# Substitutions in a minibinder against an Acidobacteriota response regulatory domain

The target was a response regulatory domain-containing protein from Acidobacteriota, possibly a single domain of it.

Target sequence: MESLNVVLYHNDAGIAHALAANLSQQFPSVTLIHSSEEIRPAITKQNADVLVLDIETSRSGEVERLHQEFPALSIVCTHRLADEELWAEALNQGVSDVCMPWHADDAVRMVLRERARRAIA

Starting binder sequence: MSRREEEEREREREFYERRWYIVRRFALTFAPSDEAKQELAEIFVKLARQKDEMPPEELLEKAKEAAFRFALKQEGISREEFFRELREELAAAQ

Here is the predicted structure of the unmutated complex.
Amino acid sequence: MESLNVVLYHNDAGIAHALAANLSQQFPSVTLIHSSEEIRPAITKQNADVLVLDIETSRSGEVERLHQEFPALSIVCTHRLADEELWAEALNQGVSDVCMPWHADDAVRMVLRERARRAIA
Amino acid sequence: MSRREEEEREREREFYERRWYIVRRFALTFAPSDEAKQELAEIFVKLARQKDEMPPEELLEKAKEAAFRFALKQEGISREEFFRELREELAAAQ
């Protein structure tokens, strides 16, 4: 099983740094980008398997467009409160999961499991 | 309540909270379509509304059972295999 290529964006730089540190402990290929304009170029350049971004960016309709443009990409959104109603709404937009920032490693690990399950089936 | 007791209570809350989200995520890996994802979302929304009606340990057990029933419906996974895989994910979160 090959490792996941993770691209990470968050509009709050402090949160972005903490997320990158957390994810890099378990995933060797984590690319932190610093503006939303870099999202599409980074997905292509890094051959991204997973995009992690903040919920504010996802609420602009951008997630739906990214999901259509990159059907193989798994999108995980972060929010300080990942309640079930927010989660259900995000799933309807094509998000793979919503998690609190300090649980991002769990969420990305599940993407790997889900991909492995689909590859076998 | 002492500072130590407050810290222990917070760790217990975080313990069950993290496991709740792991169960939810694991169940989601069995949803092959947007329709299945919405079915799962409805299940977890209803469960979350019961959080003040029972201890967090009991609620977590209900979530595990609901996740199994969902996975069984979607893929026909056996109870033994489902819970073996789930235990692996919960142990990794330690």
């Amino acid at each position: 099983m090959e490792s996941l290529n993770v691209v990470l964006y968050h509009n709050d730089a402090g949160i972005a740094h903490a997320l990158a540190a957390n994810l890099s402990q378990q995933f060797p290929s984590v690319t932190l980008i610093h503006s939303s304009e870099e999202i599409r170029p980074a997905i292509t350049k890094q051959n991204a398997d997973v995009l992690v971004l903040d919920i504010e960016t996802s609420r602009s309709g951008e997630v739906e467009r990214l999901h259509q443009e990159f059907p193989a990409l798994s999108i995980v959104c972060t929010h300080r409160l990942a309640d079930e109603e927010l989660w259900a709404e995000a799933l309807n937009q094509g998000v793979s999961d919503v998690c609190m920032p300090w649980h991002a490693d769990d969420a990305v690990r599940m993407v790997l499991r889900e991909r492995a399950r689909r590859a076998i089936a | 309540m002492s500072r130590r007791e407050e810290e222990e209570r917070e760790r217990e809350r975080e313990f069950y909270e993290r496991r709740w989200y792991i169960v939810r995520r694991f169940a989601l890996t069995f949803a092959p379509s947007d329709e299945a994802k919405q079915e799962l979302a409805e299940i977890f929304v209803k469960l979350a509304r019961q959080k003040d009606e029972m201890p967090p340990e009991e609620l977590l057990e209900k979530a595990k059972e609901a996740a199994f029933r969902f996975a069984l419906k979607q893929e026909g996974i056996s109870r033994e295999e489902f819970f073996r895989e789930l235990r692996e994910e919960l142990a990794a979160a330690q």

All structures and changes in binding described here were predicted by a model, and none was measured experimentally.

## 1. F44→W

The binder substitution F44→W was predicted to be harmless, leaving the variant about level with the starting design, which served as the reference. On binder helix 2, phenylalanine had rested against target W87. The larger indole kept that contact and also reached target E84, with no evident benefit, so it was not adopted.

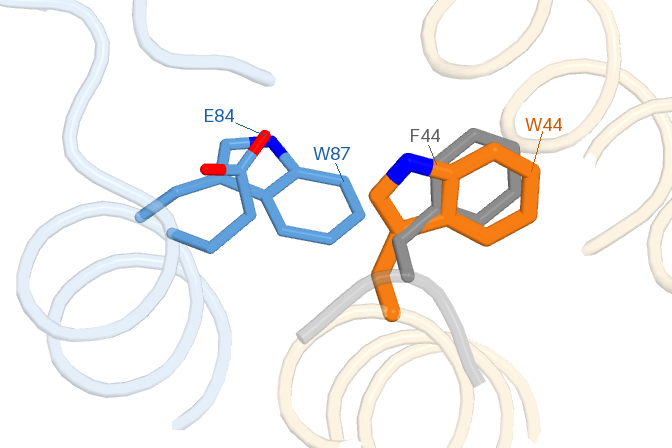
F44→W beside target E84 and W87, with the old side chain in gray, the new one in orange and target residues in blue. Only one of the repeated predictions is pictured each time, with dashes for its possible hydrogen bonds; the description keeps to bonds found in a majority of the models.

## 2. R18→K, L28→Y, E85→D

Together, R18→K, L28→Y and E85→D were computed to be strongly unfavorable. On binder helix 1, K18 kept the salt bridge to target D106 but lost target H103, while Y28 stayed against target W87 and L91 and traded D97 for S96. On helix 4, the shorter D85 lost the salt bridges to target R113 and R117. Reduced reach may have mattered, though no single substitution could be blamed. The reference stood.

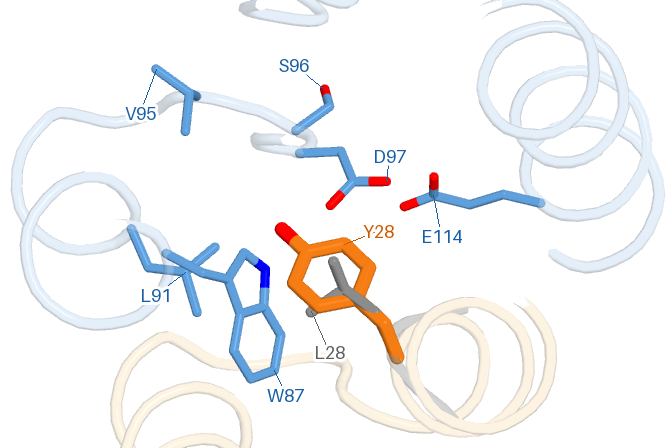
L28→Y among target W87, L91, S96 and D97.

## 3. R24→I

With R24→I, the variant was far less likely to bind, by the model, and was dropped. This helix 1 arginine had hydrogen-bonded to the backbone of target A82 and V98, formed a salt bridge with target E84 and lain against W87. The model could not place the variant reliably, probably because a short, nonpolar side chain cannot replace those polar interactions.

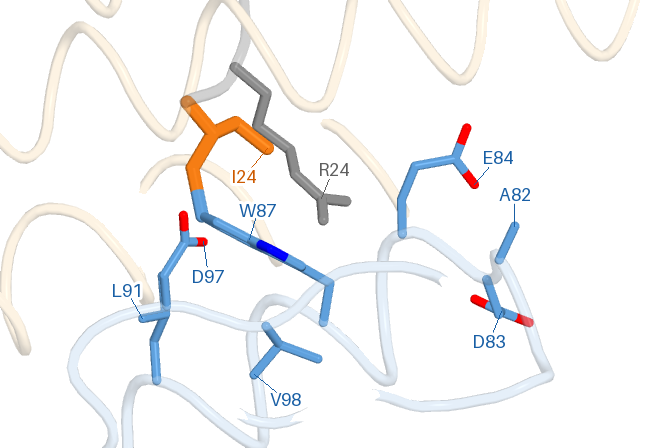
R24→I with target A82, E84, W87 and V98.

## 4. I22→K, F26→Q, Q38→E

The combination of I22→K, F26→Q and Q38→E was predicted to be very damaging and was discarded. In the reference, binder I22 only grazed target D106 and M110, F26 covered target M110 and R113, and Q38 on helix 2 met target N92. The variant had no dependable binding mode. Losing the aromatic cover over methionine was one plausible cause.

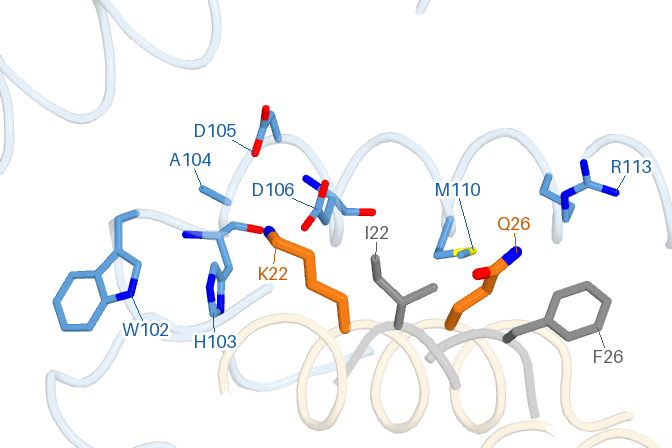
F26→Q and I22→K, laid onto the reference pose, near target D106, M110 and R113.

## 5. A31→R

A31→R alone was predicted to be very harmful, and alanine stayed. In the loop after binder helix 1, A31 had made a hydrogen bond through its backbone to target R118. The variant's placement was uncertain, but a bulky cation next to that target arginine could have caused repulsion or crowding.

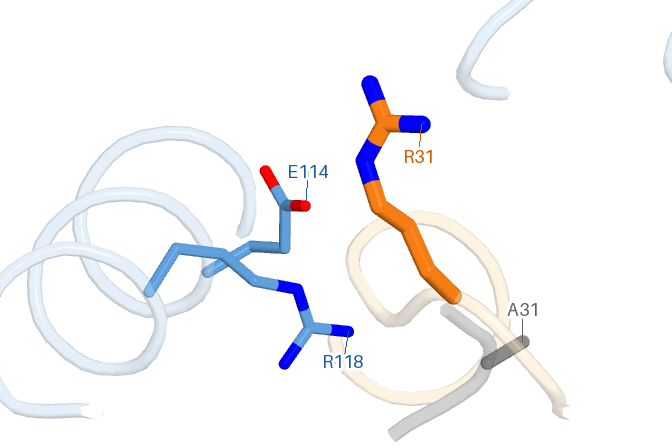
A31→R, overlaid on the reference pose, with target E114 and R118.

## 6. A41→W, R49→H, E85→Q

A variant carrying A41→W, R49→H and E85→Q was much less likely to bind, by the model, and was set aside. Binder A41 had sat against target W87 and A88, where tryptophan may not fit. Binder R49 had paired with target E85, and the binder's own E85 with target R113 and R117. No convincing complex emerged, so added bulk and lost charges both remained possible explanations.

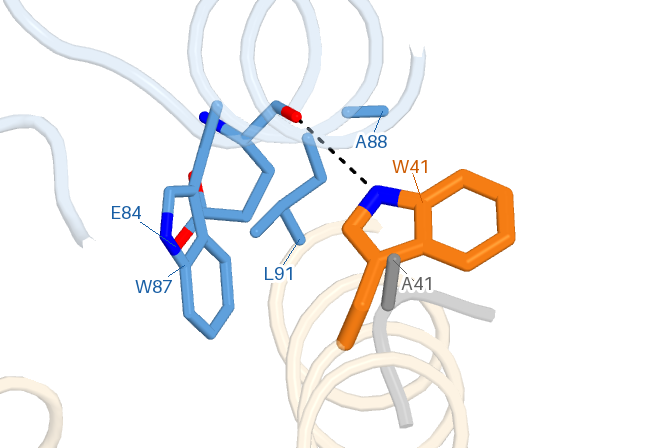
A41→W with target E84, W87, A88 and L91.

## 7. R18→N, R24→E, L40→F

R18→N, R24→E and L40→F were computed to be highly unfavorable as a set and were not kept. Binder N18 hydrogen-bonded to target H103 but gave up the salt bridge to D106, while F40 touched target W87 as leucine had. Binder E24 lost the hydrogen bonds to the target backbone and put a negative charge near target E84. Given variant 3, losing R24 was the likeliest cause.

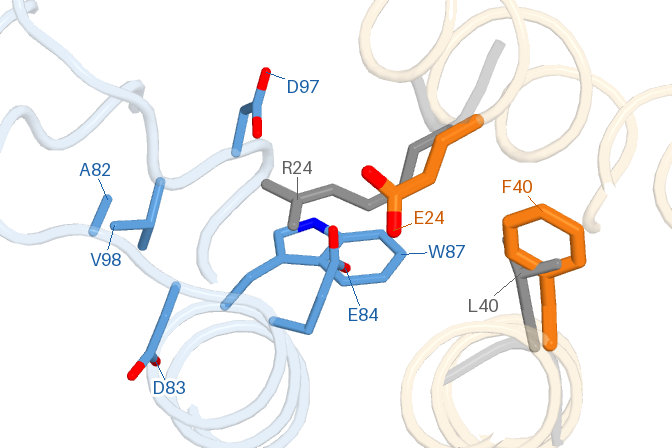
R24→E and L40→F near target E84, W87 and D97.

## 8. A92→E

A92→E was predicted to be tolerated, with essentially no change. On binder helix 4, alanine had scarcely reached target R109, whereas glutamate lay against it and formed a salt bridge. Such a pair may gain little if water already solvates both charges well. The starting design remained the reference.

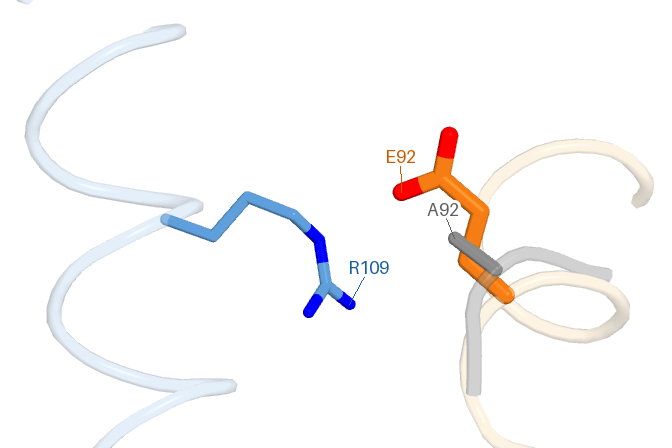
A92→E beside target R109.

## 9. F30→Q, P32→Q, K37→V

Combining F30→Q, P32→Q and K37→V was predicted to be severely damaging, and none was retained. Binder F30, at the end of helix 1, had leaned on target R117, while P32 and K37 only brushed target R118 and L91, respectively. The model found no clear arrangement for the variant. Loss of the ring against arginine was a reasonable suspect, although removing proline could also have loosened the loop.

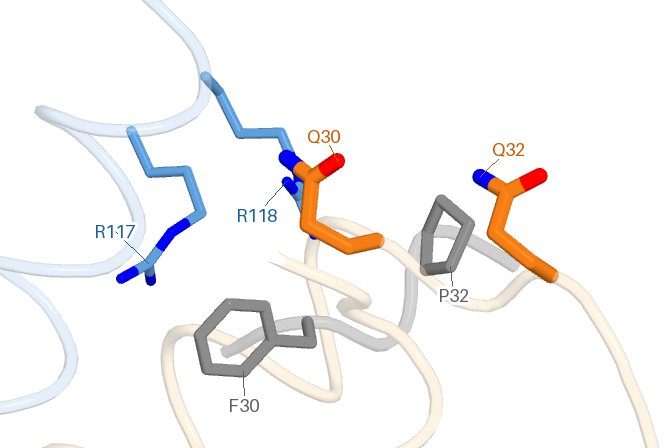
F30→Q and P32→Q, laid onto the reference pose, with target R117 and R118.

## 10. F44→W, V45→I, A92→L

F44→W, V45→I and A92→L were together predicted to be advantageous, and this variant became the reference. Binder W44 contacted target E84 as well as W87, I45 extended from target E84 to target E85, and L92 settled against target R109. Each filled out an existing contact with more nonpolar surface. Since F44→W alone had been neutral, the gain probably required at least one of the other substitutions.

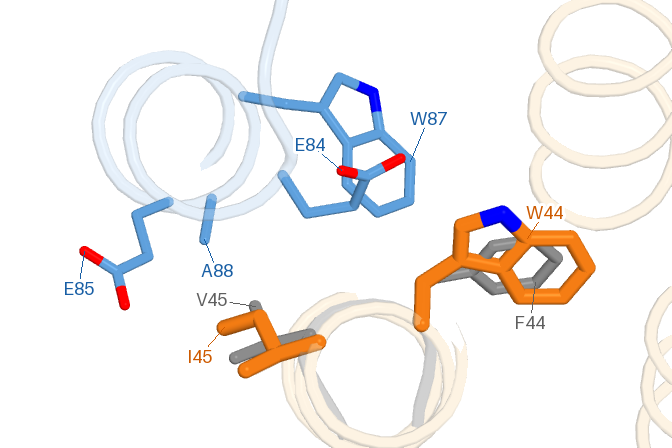
V45→I and F44→W with target E84, E85, W87 and A88.

## 11. F30→D

On the new reference, F30→D was computed to be strongly unfavorable and was rejected. The binder's phenylalanine had lain against target R117, and with aspartate the complex became poorly defined. An acid might seem a natural partner for arginine, but this site apparently favored a broad nonpolar face, consistent with variant 9.

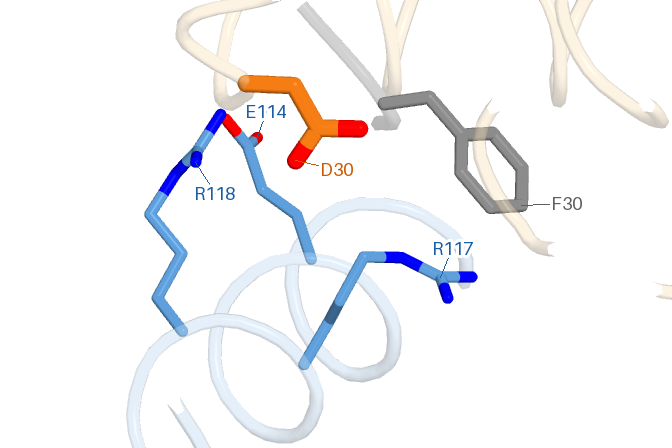
F30→D, overlaid on the reference pose, near target E114, R117 and R118.

## 12. E89→R

The charge reversal E89→R was predicted to be very harmful. On binder helix 4, glutamate had formed salt bridges with target R109 and R113. Arginine still touched target M110 but brought like charge close to R113. Binder F26 also came away from target M110 and R113, and binder R18 lost its bridge to target D106, suggesting that repulsion had shifted the interface. The reference was unchanged.

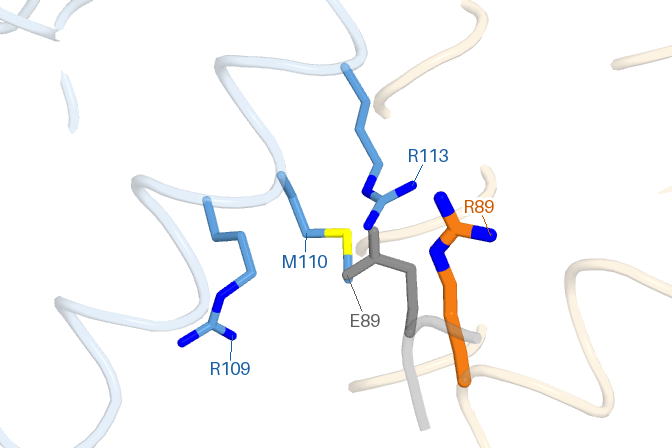
E89→R with target R109, M110 and R113.

## 13. Y21→D

Y21→D made the design less likely to bind, by the model, and was not carried forward. The helix 1 tyrosine had rested on target M100, whereas aspartate only skimmed target H103. Binder R24 also lost its bonds to target A82, V98 and E84, although binder K51 gained a bridge to E84. The ring may therefore have helped hold R24 in position.

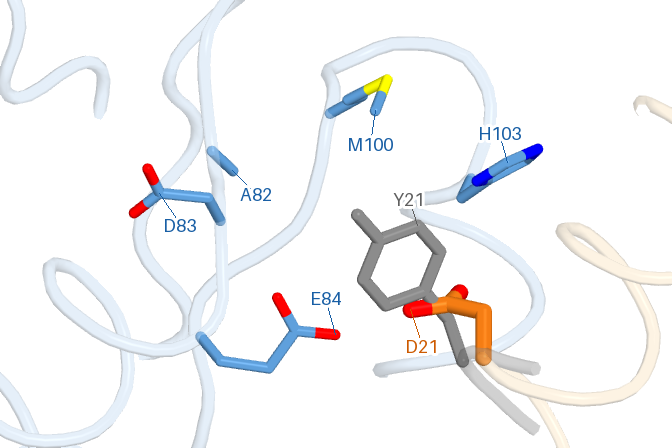
Y21→D near target A82, E84, M100 and H103.

## 14. Y21→V, R24→L, L40→S

The set Y21→V, R24→L and L40→S was predicted to be highly damaging and was dropped. It replaced the binder's ring on target M100, the arginine bonded to the target backbone and a leucine on target W87. The variant could not be positioned with confidence. Removing R24 might have sufficed, as it had in variant 3.

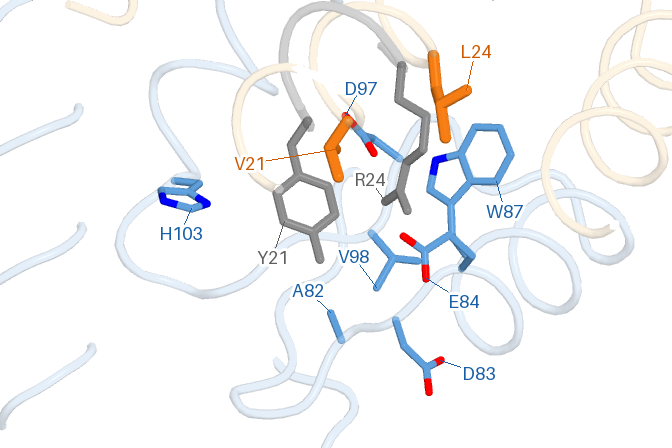
R24→L and Y21→V with target E84, W87, V98 and H103.

## 15. P32→R

P32→R was predicted to be helpful and was taken into the reference. In the binder loop, proline had made only glancing contact with target R118, and arginine made similarly faint contact with target R118 and A121. These contacts did not explain the gain.

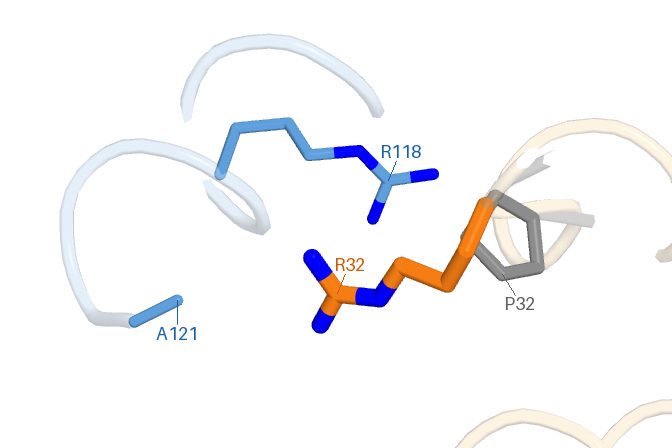
P32→R beside target R118 and A121.

## 16. R18→D, L40→F, E89→W

R18→D, L40→F and E89→W were jointly computed to be unfavorable, so the reference stood. Binder D18 lost the salt bridge to target D106, and F40 stayed on target W87. Binder W89 spread across target R109, M110 and R113 but could not keep glutamate's salt bridges. The lost charge pairs probably outweighed this packing and the bridges gained elsewhere.

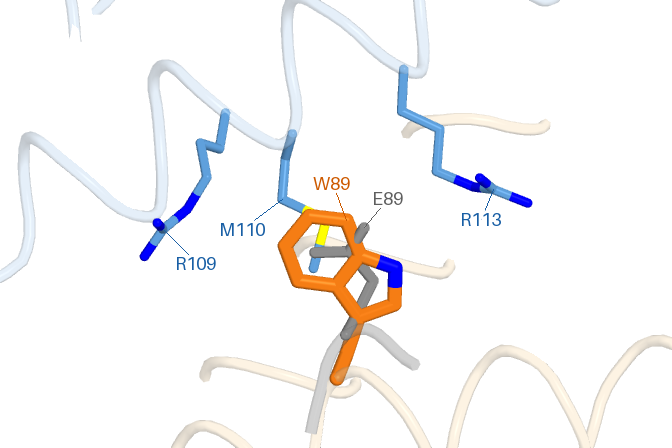
E89→W with target R109, M110 and R113.

## 17. I22→T, D34→P, E75→Q

With I22→T, D34→P and E75→Q, the variant was more likely to bind, by the model, and became the reference. The contacts offered no clear reason. Binder residue 22 still only grazed target D106 and M110, residue 34 had no consistent target contact, and Q75 on helix 3 lay against target R117 just as E75 had in the preceding reference. Proline may have steadied the start of helix 2, but its effect was not isolated.

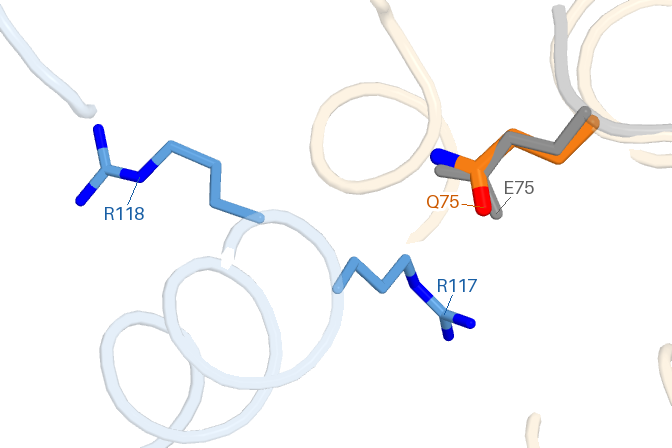
E75→Q near target R117 and R118.

## 18. Y21→R, A48→R, A93→E

Introducing Y21→R, A48→R and A93→E was predicted to be very harmful, and the variant was discarded. Binder R21 still met target M100, and R48 gained a salt bridge to target E84. However, binder E93 sat near the like-charged target D106, and binder R24 lost its hydrogen bond to target A82 and its bridge to target D97. Either the repulsion or the disturbance of R24 could have outweighed the new pair.

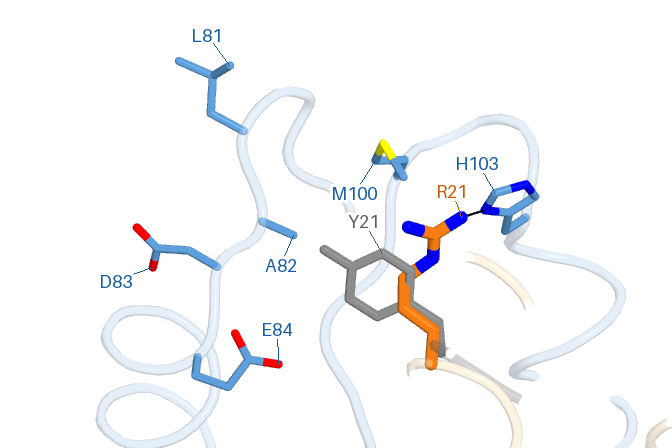
Y21→R with target A82, E84, M100 and H103.

## 19. L28→W, Q38→M, L92→Y

L28→W, Q38→M and L92→Y were computed to be strongly unfavorable together and were not adopted. Binder W28 kept target L91 and hydrogen-bonded to the backbone of target S96, but left W87. Binder M38 touched target L91 and N92 without glutamine's hydrogen bonds to N92 and the A88 backbone, while Y92 remained on target R109. As in variant 2, a large ring at position 28 coincided with binder R24 losing target A82, which hinted at crowding.

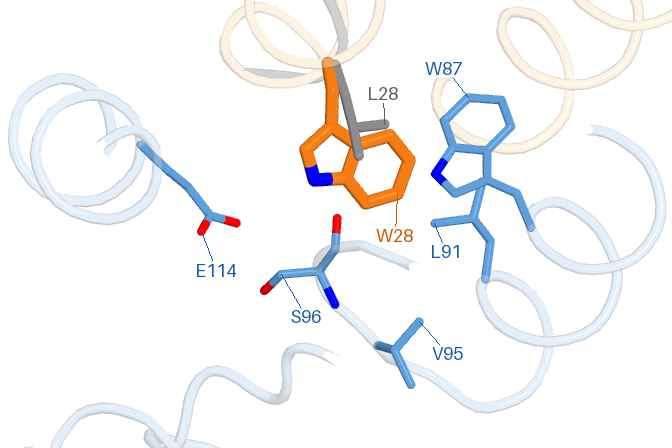
L28→W among target W87, L91 and S96.

## The final design and what the target wanted

The best design overall was variant 17, which carried I22→T, P32→R, D34→P, F44→W, V45→I, E75→Q and A92→L. By the model, it was far more likely to bind than the starting design, and its interface was predicted with confidence.

Final binder sequence: MSRREEEEREREREFYERRWYTVRRFALTFARSPEAKQELAEIWIKLARQKDEMPPEELLEKAKEAAFRFALKQQGISREEFFRELREELALAQ

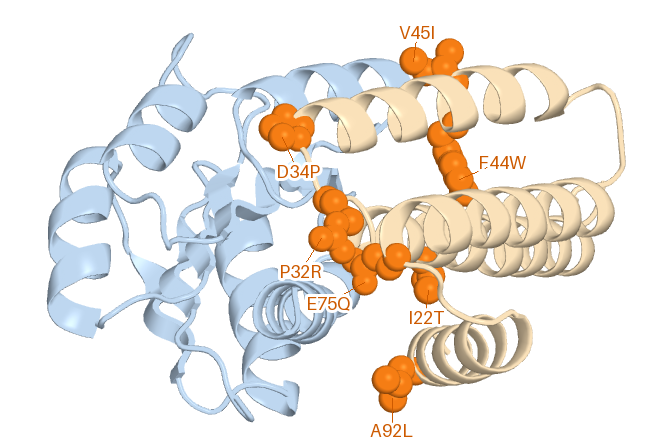
The final complex, with the target in pale blue, the binder in pale orange and side chains that differ from the start as orange spheres.

The predictions favored an interface built on binder helix 1, with arginine at position 24 reaching the backbone of target A82 and V98 and the acids E84 and D97. Every variant that replaced it fared much worse. Aromatic rings were preferred at binder position 21, against target M100, and at position 30, against target R117. Binder R18 by target D106, F26 over target M110 and Q38 by target N92 also appeared useful, though they were changed only in combinations.

Around target W87, the model favored nonpolar side chains of fitting size: leucine at binder positions 28 and 40, alanine at 41 and either phenylalanine or tryptophan at 44. Added bulk at 44, 45 and 92 helped as a group. Near target R113 and R117, it favored glutamates on binder helix 4, most clearly at 89 and probably at 85.

The predictions argued against placing like charges across the interface, putting arginine at binder position 31, or trading the rings at 21 and 30 for acids. Less directly, they argued against large aromatics at 28 and 41. An extra salt bridge did not guarantee a predicted gain, and the variants that improved all left the binder's main helix 1 contact residues in place.